Side-chain chemistry of a minibinder against a phage tail assembly protein

The site posed a mixed chemical problem: a binder had to cover tryptophan, methionine and valine side chains while accommodating the charges, hydroxyls and backbone groups around them. It lay on a phage tail assembly protein from Burkholderiales, possibly represented here by a single domain.

Target sequence: MSEKVIKLSSPITAHGETLSELSLRVPTPADARKIKSLPYVMNADESVNLNVDVCAKYVELLAQIPPSSIEQLAMTDLNALCWEVAGFFMSSESGASTS

Starting minibinder, 94 residues: MRKLLREAFFDLLDARNLLVEFKISKSKIIEFDDLKNQFAEHPKNEEILEEMIKLFKSIKKESKDSKVKKEMEELIKEFEEILKIVKELKKENQ

Predicted starting complex, target first:
């Protein structure tokens, strides 16, 4: 599966339909070029800070929903989506070479 | 440690979907998400790790769903291991 499904604790409306979940496709380098920012910063002490504005732009792009739908999200759901977006980028770092 | 922390974080993301699906109270979802954020910002903070383990135990105790109980049990084991390692690292620095 090339998508991640996130369950919403409160439904939203997108394109005239009520959604209780969002499907995020895996982001591509082209998506990163459009948005021009990563959704997170990893600090030297291994802590992670989210960039919520950037995360929201990725959610709009990856779930194909309008900004007005983002504004409907419960804050805890928006937070979860932001972390799922950041997770796509963090998981790609696990491909370290052994050579 | 970095790999263990990363895996634990991804496990938290997956567990959240399960908790929402099984309609765990919104107050517990908010607490779960708040502690998840604190863990991401301070992954080696013992007080945060202990509060997370308390929450997982509370959810496990209150839930009657075997999937939720099993998921919480796995998180408890995972985060107790992380806490043990964090405490050992701090002793080595003394």
């Amino acid at each position: 599966m090339s998508e991640k499904v996130i369950k919403l604790s409160s439904p939203i409306t997108a394109h005239g339909e009520t959604l209780s979940e969002l499907s995020l496709r895996v982001p591509t380098p082209a998506d990163a070029r459009k948005i021009k920012s990563l959704p997170y910063v990893m600090n030297a002490d291994e802590s992670v800070n989210l960039n919520v504005d950037v995360c929201a732009k990725y959610v709009e792009l990856l779930a194909q929903i309008p900004p007005s739908s983002i504004e409907q999200l419960a804050m805890t759901d928006l937070n979860a989506l932001c972390w799922e977006v950041a997770g796509f980028f963090m998981s790609s770092e696990s491909g370290a070479s052994t050579s | 440690m970095r790999k263990l922390l990363r895996e634990a974080f991804f496990d938290l993301l997956d567990a959240r979907n399960l908790l929402v699906e099984f309609k765990i109270s919104k107050s517990k979802i908010i607490e779960f998400d708040d502690l998840k954020n604190q863990f991401a910002e301070h992954p080696k903070n013992e007080e945060i790790l202990e509060e997370m383990i308390k929450l997982f135990k509370s959810i496990k105790k209150e839930s009657k769903d075997s999937k939720v109980k099993k998921e919480m049990e796995e998180l408890i084991k995972e985060f107790e291991e992380i806490l043990k390692i964090v405490k050992e690292l701090k002793k080595e620095n003394q």

All structures and binding effects described here, however plausible, were computed rather than measured. The binder met the target mainly through its first two helices. Each variant was made from, and compared with, the best design so far, called the parent. Residues belong to the binder unless identified as the target's.

Variant 1, p.Arg2Lys + p.Pro43Tyr, replaced a first-helix arginine salt-bridged to target Glu46 and a loop proline resting on target Glu46 and Ser47. It was predicted to be strongly deleterious. No reliable bound arrangement emerged, and neither substitution could be blamed alone.

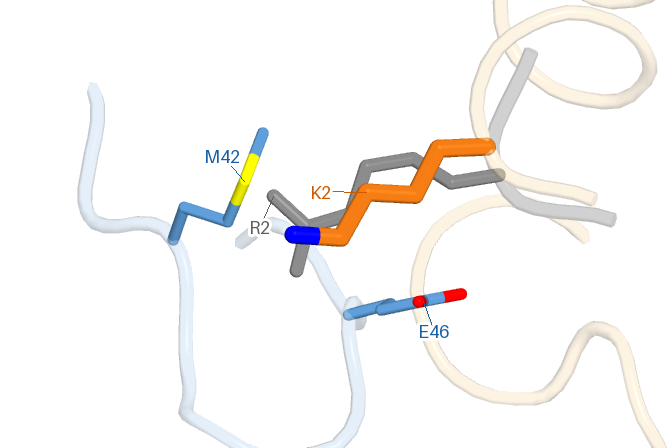
The p.Arg2Lys substitution, overlaid on the parent's pose near target Met42 and Glu46, with the old side chain gray, the new one orange and target residues blue. The close-ups each come from a single predicted structure, whose polar contacts are dashed; a bond that most other predictions lack is treated as absent in the text.

Variant 2, p.Lys36Arg, changed a second-helix lysine lying against target Trp83. It was predicted to be beneficial and became the parent. Arginine kept that contact and added a hydrogen bond to target Asn79. Its flat guanidinium group probably suited an aromatic surface with polar neighbours.

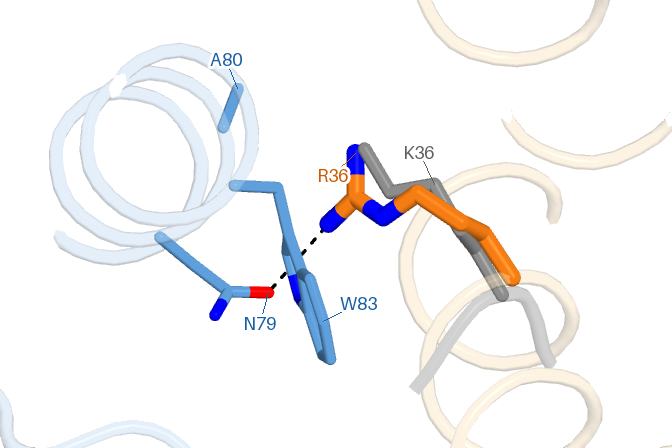
The p.Lys36Arg substitution beside target Asn79, Ala80 and Trp83.

Variant 3, p.Asp65Ser, altered a loop residue with no lasting target contact. The predicted effect was neutral, and the parent stayed. Serine was equally uninvolved in the interface, which likely explained the indifference.

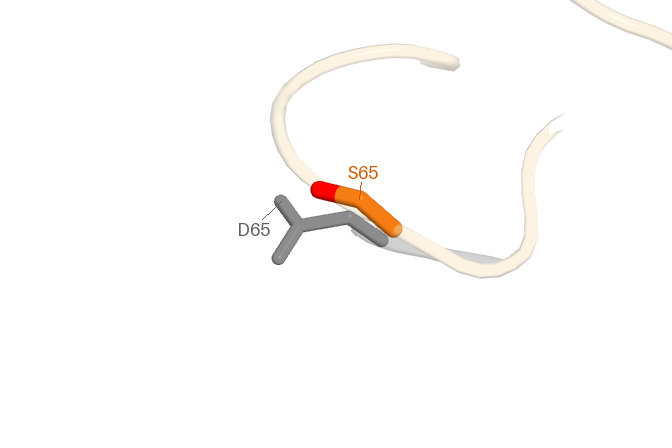
The p.Asp65Ser substitution, with no target residue close enough to draw.

Variant 4, p.Pro43Asn, removed the loop proline that sat against target Ser47. This was predicted to be deleterious. Asparagine found no steady partner, and the salt bridge from Asp14 to target Lys4 disappeared along with some first-helix packing, although Arg36 gained a bridge to target Glu84. Proline's rigidity may have helped position the binder.

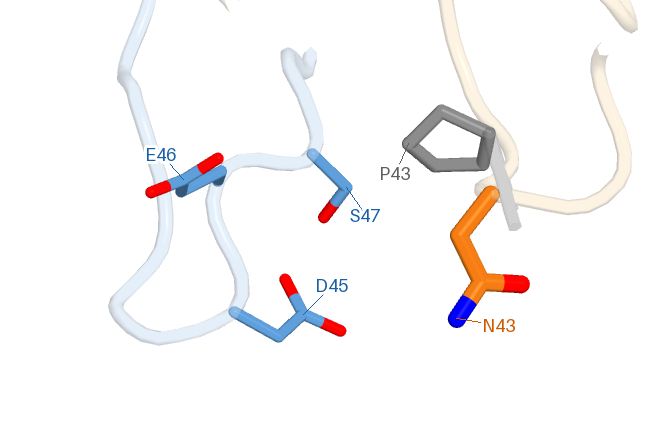
The p.Pro43Asn substitution near target Asp45, Glu46 and Ser47.

Variant 5, p.Lys3Arg, exchanged a first-helix lysine that made no persistent contact. It was predicted to be neutral and was not kept. Arginine did not engage the target either, so preserving the charge presumably changed little.

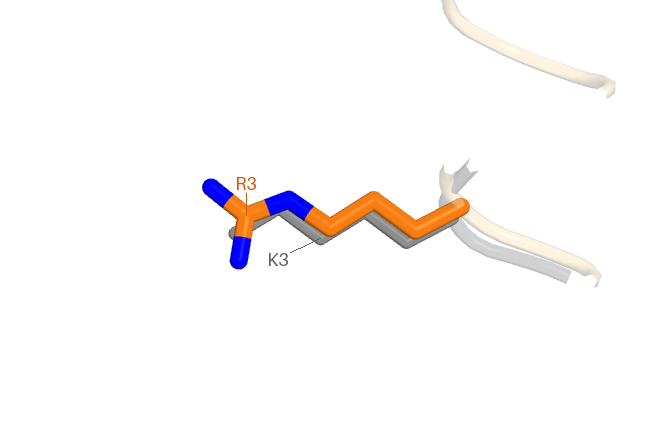
The p.Lys3Arg substitution, with no target residue within drawing range.

Variant 6, p.Val20Tyr + p.Arg36Tyr, replaced a first-helix valine touching target Lys7 and the arginine contacting target Asn79 and Trp83. The prediction was strongly deleterious, with no dependable placement of the binder. The bulky rings may have fitted poorly, but their effects were not separated.

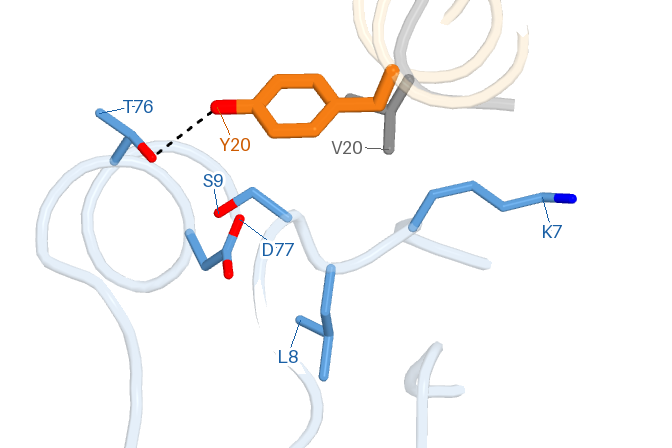
The p.Val20Tyr substitution among target Lys7, Leu8, Ser9, Thr76 and Asp77.

Variant 7, p.Arg6Ile + p.Phe22Lys, changed two first-helix residues: Arg6 hydrogen-bonded to the backbone of target Met90, whereas Phe22 had no regular target partner. The pair was predicted to be deleterious. Ile6 only grazed target Met42, Lys22 stayed off the interface, and Phe10 lost contact with target Met90. These contacts did not reveal which substitution was responsible.

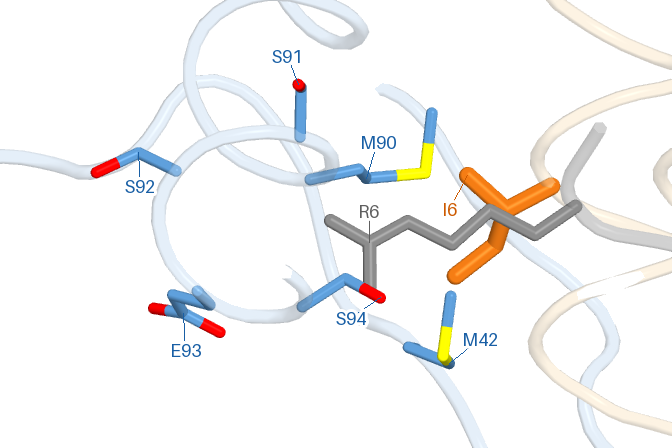
The p.Arg6Ile substitution near target Met42 and Met90 through Ser94.

Variant 8, p.Asp33Arg, reversed the charge of a second-helix aspartate hydrogen-bonded to target Thr76. It was predicted to be strongly deleterious, and no convincing complex formed. The long arginine probably could not reproduce a close polar contact made by a short side chain.

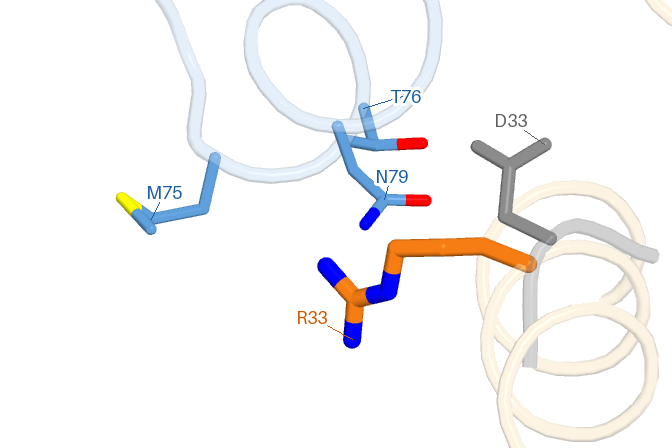
The p.Asp33Arg substitution beside target Met75, Thr76 and Asn79.

Variant 9, p.Phe10Val, shrank a first-helix residue covering target Gly87, Met90 and Ser91. A neutral prediction left the parent in place. Valine still reached target Met90 and Ser91; Arg2 gained hydrogen bonds to the target backbone while Arg16 and Asn17 lost some. The ring appeared dispensable, perhaps because these shifts offset each other.

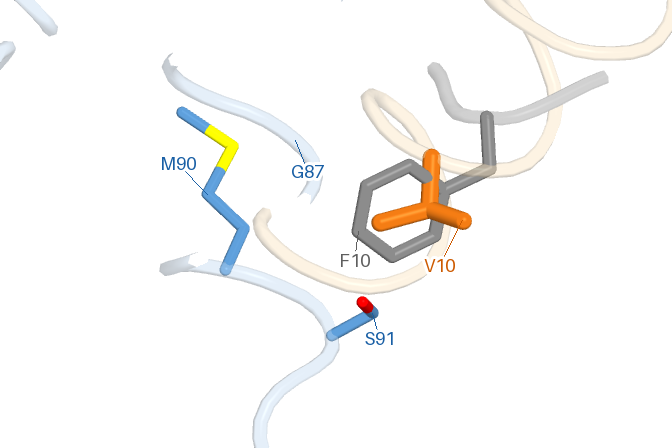
The p.Phe10Val substitution with target Gly87, Met90 and Ser91.

Variant 10, p.Lys26Arg, replaced a second-helix lysine hydrogen-bonded to target Ser10. It was predicted to be neutral and was set aside. Arginine bonded to both target Ser9 and Ser10, but competition from water may have made the extra bond worth little.

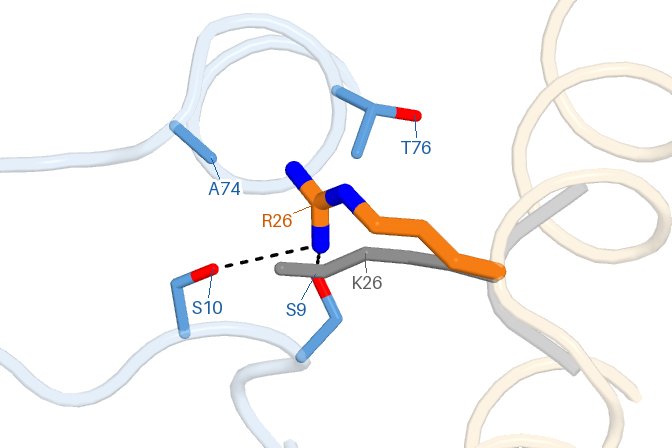
The p.Lys26Arg substitution near target Ser9, Ser10, Ala74 and Thr76.

Variant 11, p.Val20Thr + p.Arg36Ile, changed the valine on target Lys7 and the arginine on target Asn79 and Trp83. Together they were predicted to be deleterious. Thr20 touched target Lys7 through Ser9, while Ile36 retained only the tryptophan contact and Asn17 stopped packing against target Lys7. Losing the guanidinium group or making position 20 polar could each have contributed.

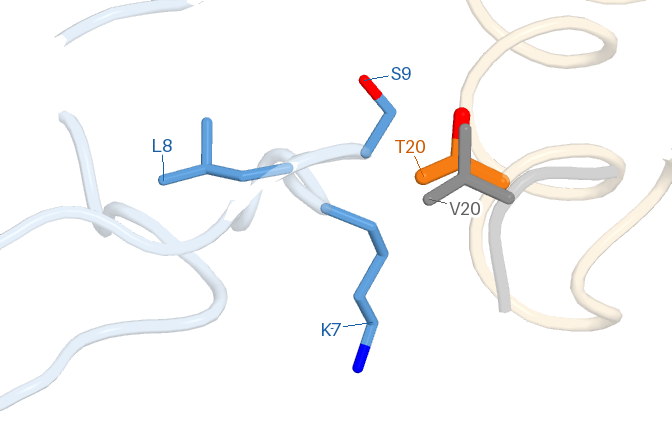
The p.Val20Thr substitution beside target Lys7, Leu8 and Ser9.

Variant 12, p.Asp33Glu, added one methylene to the side chain bonded to target Thr76. The predicted effect was strongly deleterious, and the binder could not be placed reliably. Because the charge was conserved, length and geometry seemed critical here.

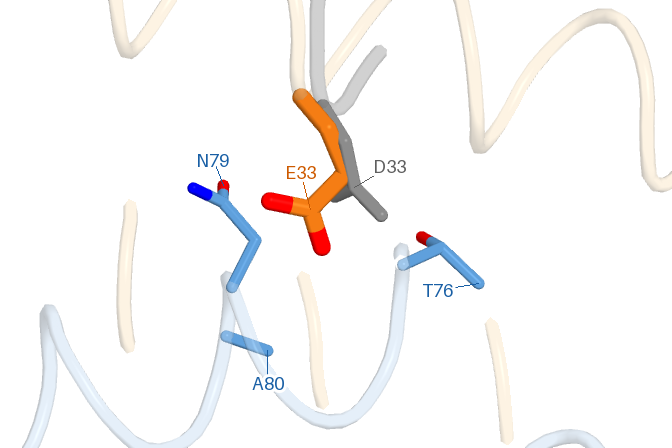
The p.Asp33Glu substitution near target Thr76, Asn79 and Ala80.

Variant 13, p.Phe9Ile + p.Leu13Asn, altered two first-helix residues on target Trp83, with Leu13 also touching target Glu84. Predicted to be beneficial, it became the parent. Ile9 contacted target Trp83 and Met90, while Asn13 kept leucine's contacts and hydrogen-bonded to the backbone of target Trp83. The binder's N-terminal end gained contacts with target Glu46, though Arg36 lost its bond to target Asn79. Smaller side chains may have allowed closer seating, but neither earned sole credit.

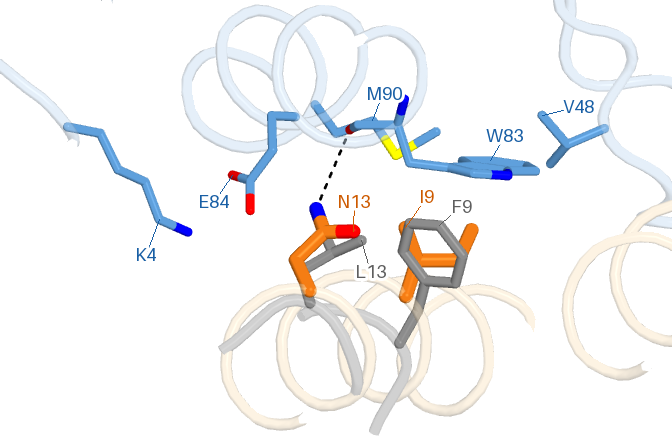
The p.Phe9Ile + p.Leu13Asn substitutions with target Val48, Trp83, Glu84 and Met90.

Variant 14, p.Asn17Pro + p.Arg36Glu, replaced a first-helix asparagine bonded to the backbone of target Val5 and Lys7, and the arginine on target Trp83. It was predicted to be strongly deleterious, yielding no trustworthy complex. Proline could have distorted the helix, and glutamate could have been repelled by target Glu84.

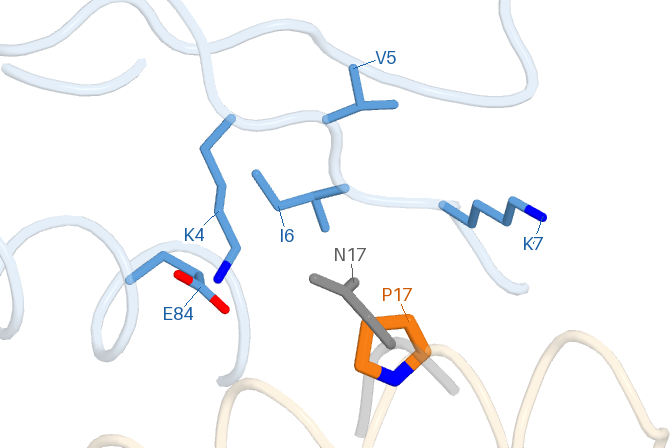
The p.Asn17Pro substitution near target Lys4 through Lys7 and Glu84.

Variant 15, p.Arg6Ile, changed an arginine that now only brushed target Met90 and Glu93. The substitution was predicted to be beneficial and was carried forward. Ile6 settled against target Met42 and Ser94, and Arg2 gained a salt bridge to target Glu93. Nonpolar packing on methionine probably helped. The contrast with variant 7 could have reflected either p.Phe22Lys or the different parent.

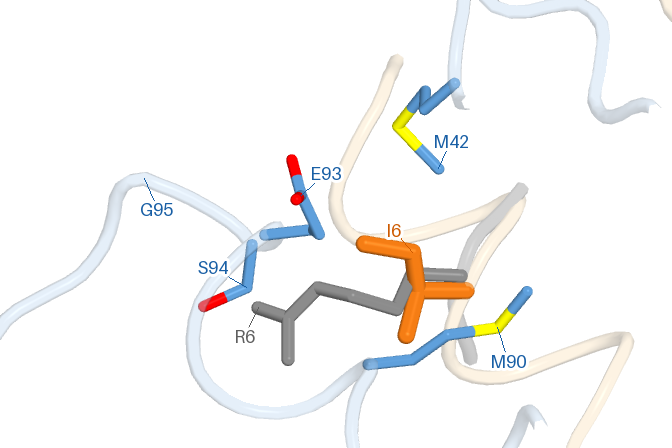
The p.Arg6Ile substitution among target Met42, Met90, Glu93 and Ser94.

Variant 16, p.Asn37Lys, replaced a second-helix asparagine hydrogen-bonded to target Asn79 and Trp83. A strongly deleterious effect was predicted. Lysine held no steady contact, and Asn17 lost a bond to target Glu84. The position apparently needed a compact amide, which can both donate and accept hydrogen bonds.

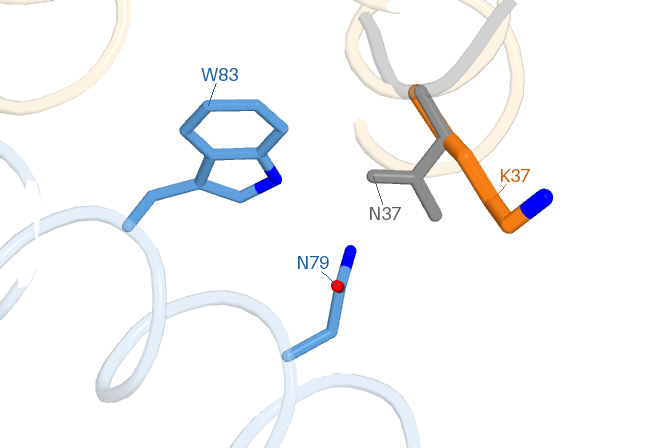
The p.Asn37Lys substitution beside target Asn79 and Trp83.

Variant 17, p.Lys26Gln + p.Ala40Arg, changed the partner of target Ser10 and a second-helix alanine that touched target Trp83 and shared a backbone hydrogen bond with target Val48. It was predicted to be strongly deleterious. Gln26 switched to target Ser9 and Arg40 preserved alanine's contacts, while Met1, Arg2 and Asn17 lost interactions. The local contacts did not explain so large a penalty.

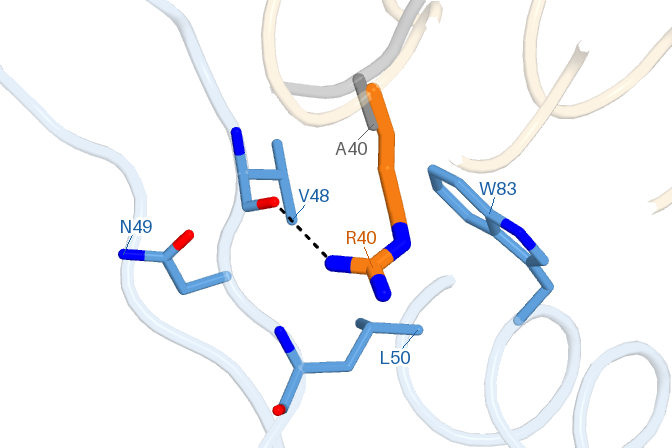
The p.Ala40Arg substitution near target Val48, Asn49, Leu50 and Trp83.

Variant 18, p.Leu5Ile + p.Phe10Lys, altered a first-helix leucine on target Glu46 and the phenylalanine over target Gly87, Met90 and Ser91. The combination was predicted to be beneficial and became the parent. Ile5 additionally reached target Met42, and Lys10 lay along target Met90 and bonded to its backbone. Ile9 gained contact with target Val48, although Arg16 and Asn17 lost some bonds to the target backbone. Broader packing, lysine's hydrogen bond or both may have helped.

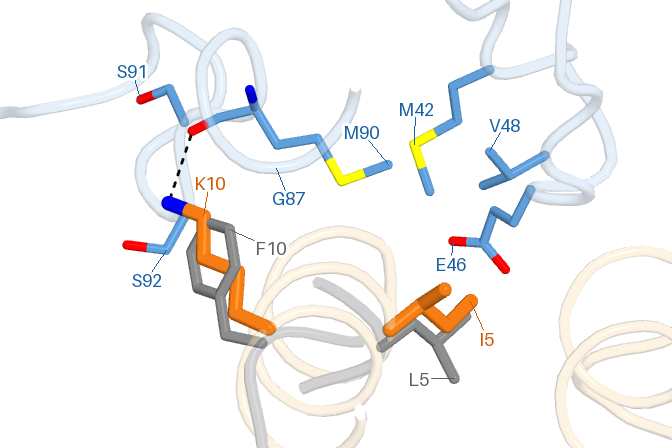
The p.Leu5Ile + p.Phe10Lys substitutions with target Met42, Glu46, Gly87, Met90 and Ser91.

Variant 19, p.Lys10His + p.Asn17Met, replaced the lysine bonded to target Met90 and the asparagine bonded to target Glu84 and the backbone of target Lys7. It was predicted to be deleterious. His10 kept the backbone bond and touched target Gly87, whereas Met17 merely rested on target Lys4. Losing asparagine's hydrogen bonds was a plausible cause, though it was not tested alone.

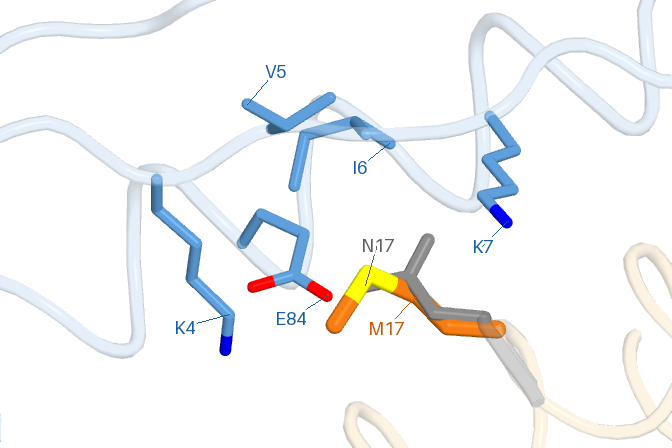
The p.Asn17Met substitution near target Lys4 through Lys7 and Glu84.

The best design was variant 18, carrying p.Leu5Ile + p.Arg6Ile + p.Phe9Ile + p.Phe10Lys + p.Leu13Asn + p.Lys36Arg. It was predicted to be far better than the start, with a confidently modelled interface.

Final sequence: MRKLIIEAIKDLNDARNLLVEFKISKSKIIEFDDLRNQFAEHPKNEEILEEMIKLFKSIKKESKDSKVKKEMEELIKEFEEILKIVKELKKENQ

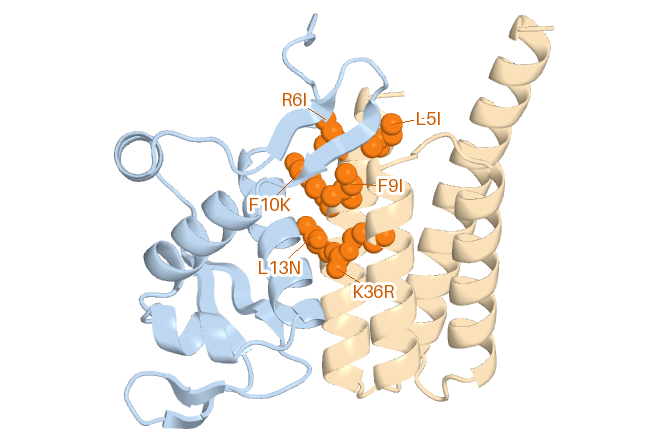
The final complex, with the target pale blue, the binder pale orange and side chains differing from the start as orange spheres.

Overall, the predictions favored branched aliphatic side chains at binder positions 5, 6 and 9, covering target Met42, Val48, Trp83 and Met90. Beside these, they favored polar residues able to reach the target backbone: Lys10, Asn13 and Asn17. Support for positions 5, 9, 10, 13 and 17 came largely from paired substitutions. Arg2, Asp14 and Arg16 supplied further polar contacts in the final model.

On the second helix, the clearest preferences were a short carboxylate, Asp33, at target Thr76, a compact amide, Asn37, at target Asn79 and Trp83, and Arg36 against that tryptophan, with Pro43 retained in the following loop. The predictions favored avoiding longer side chains at position 33, even of the same charge, and lysine at 37. Less certainly, because they were tried only in pairs, they also disfavored bulky residues at 20 or 40, proline or methionine at 17, and tyrosine, isoleucine or glutamate at 36.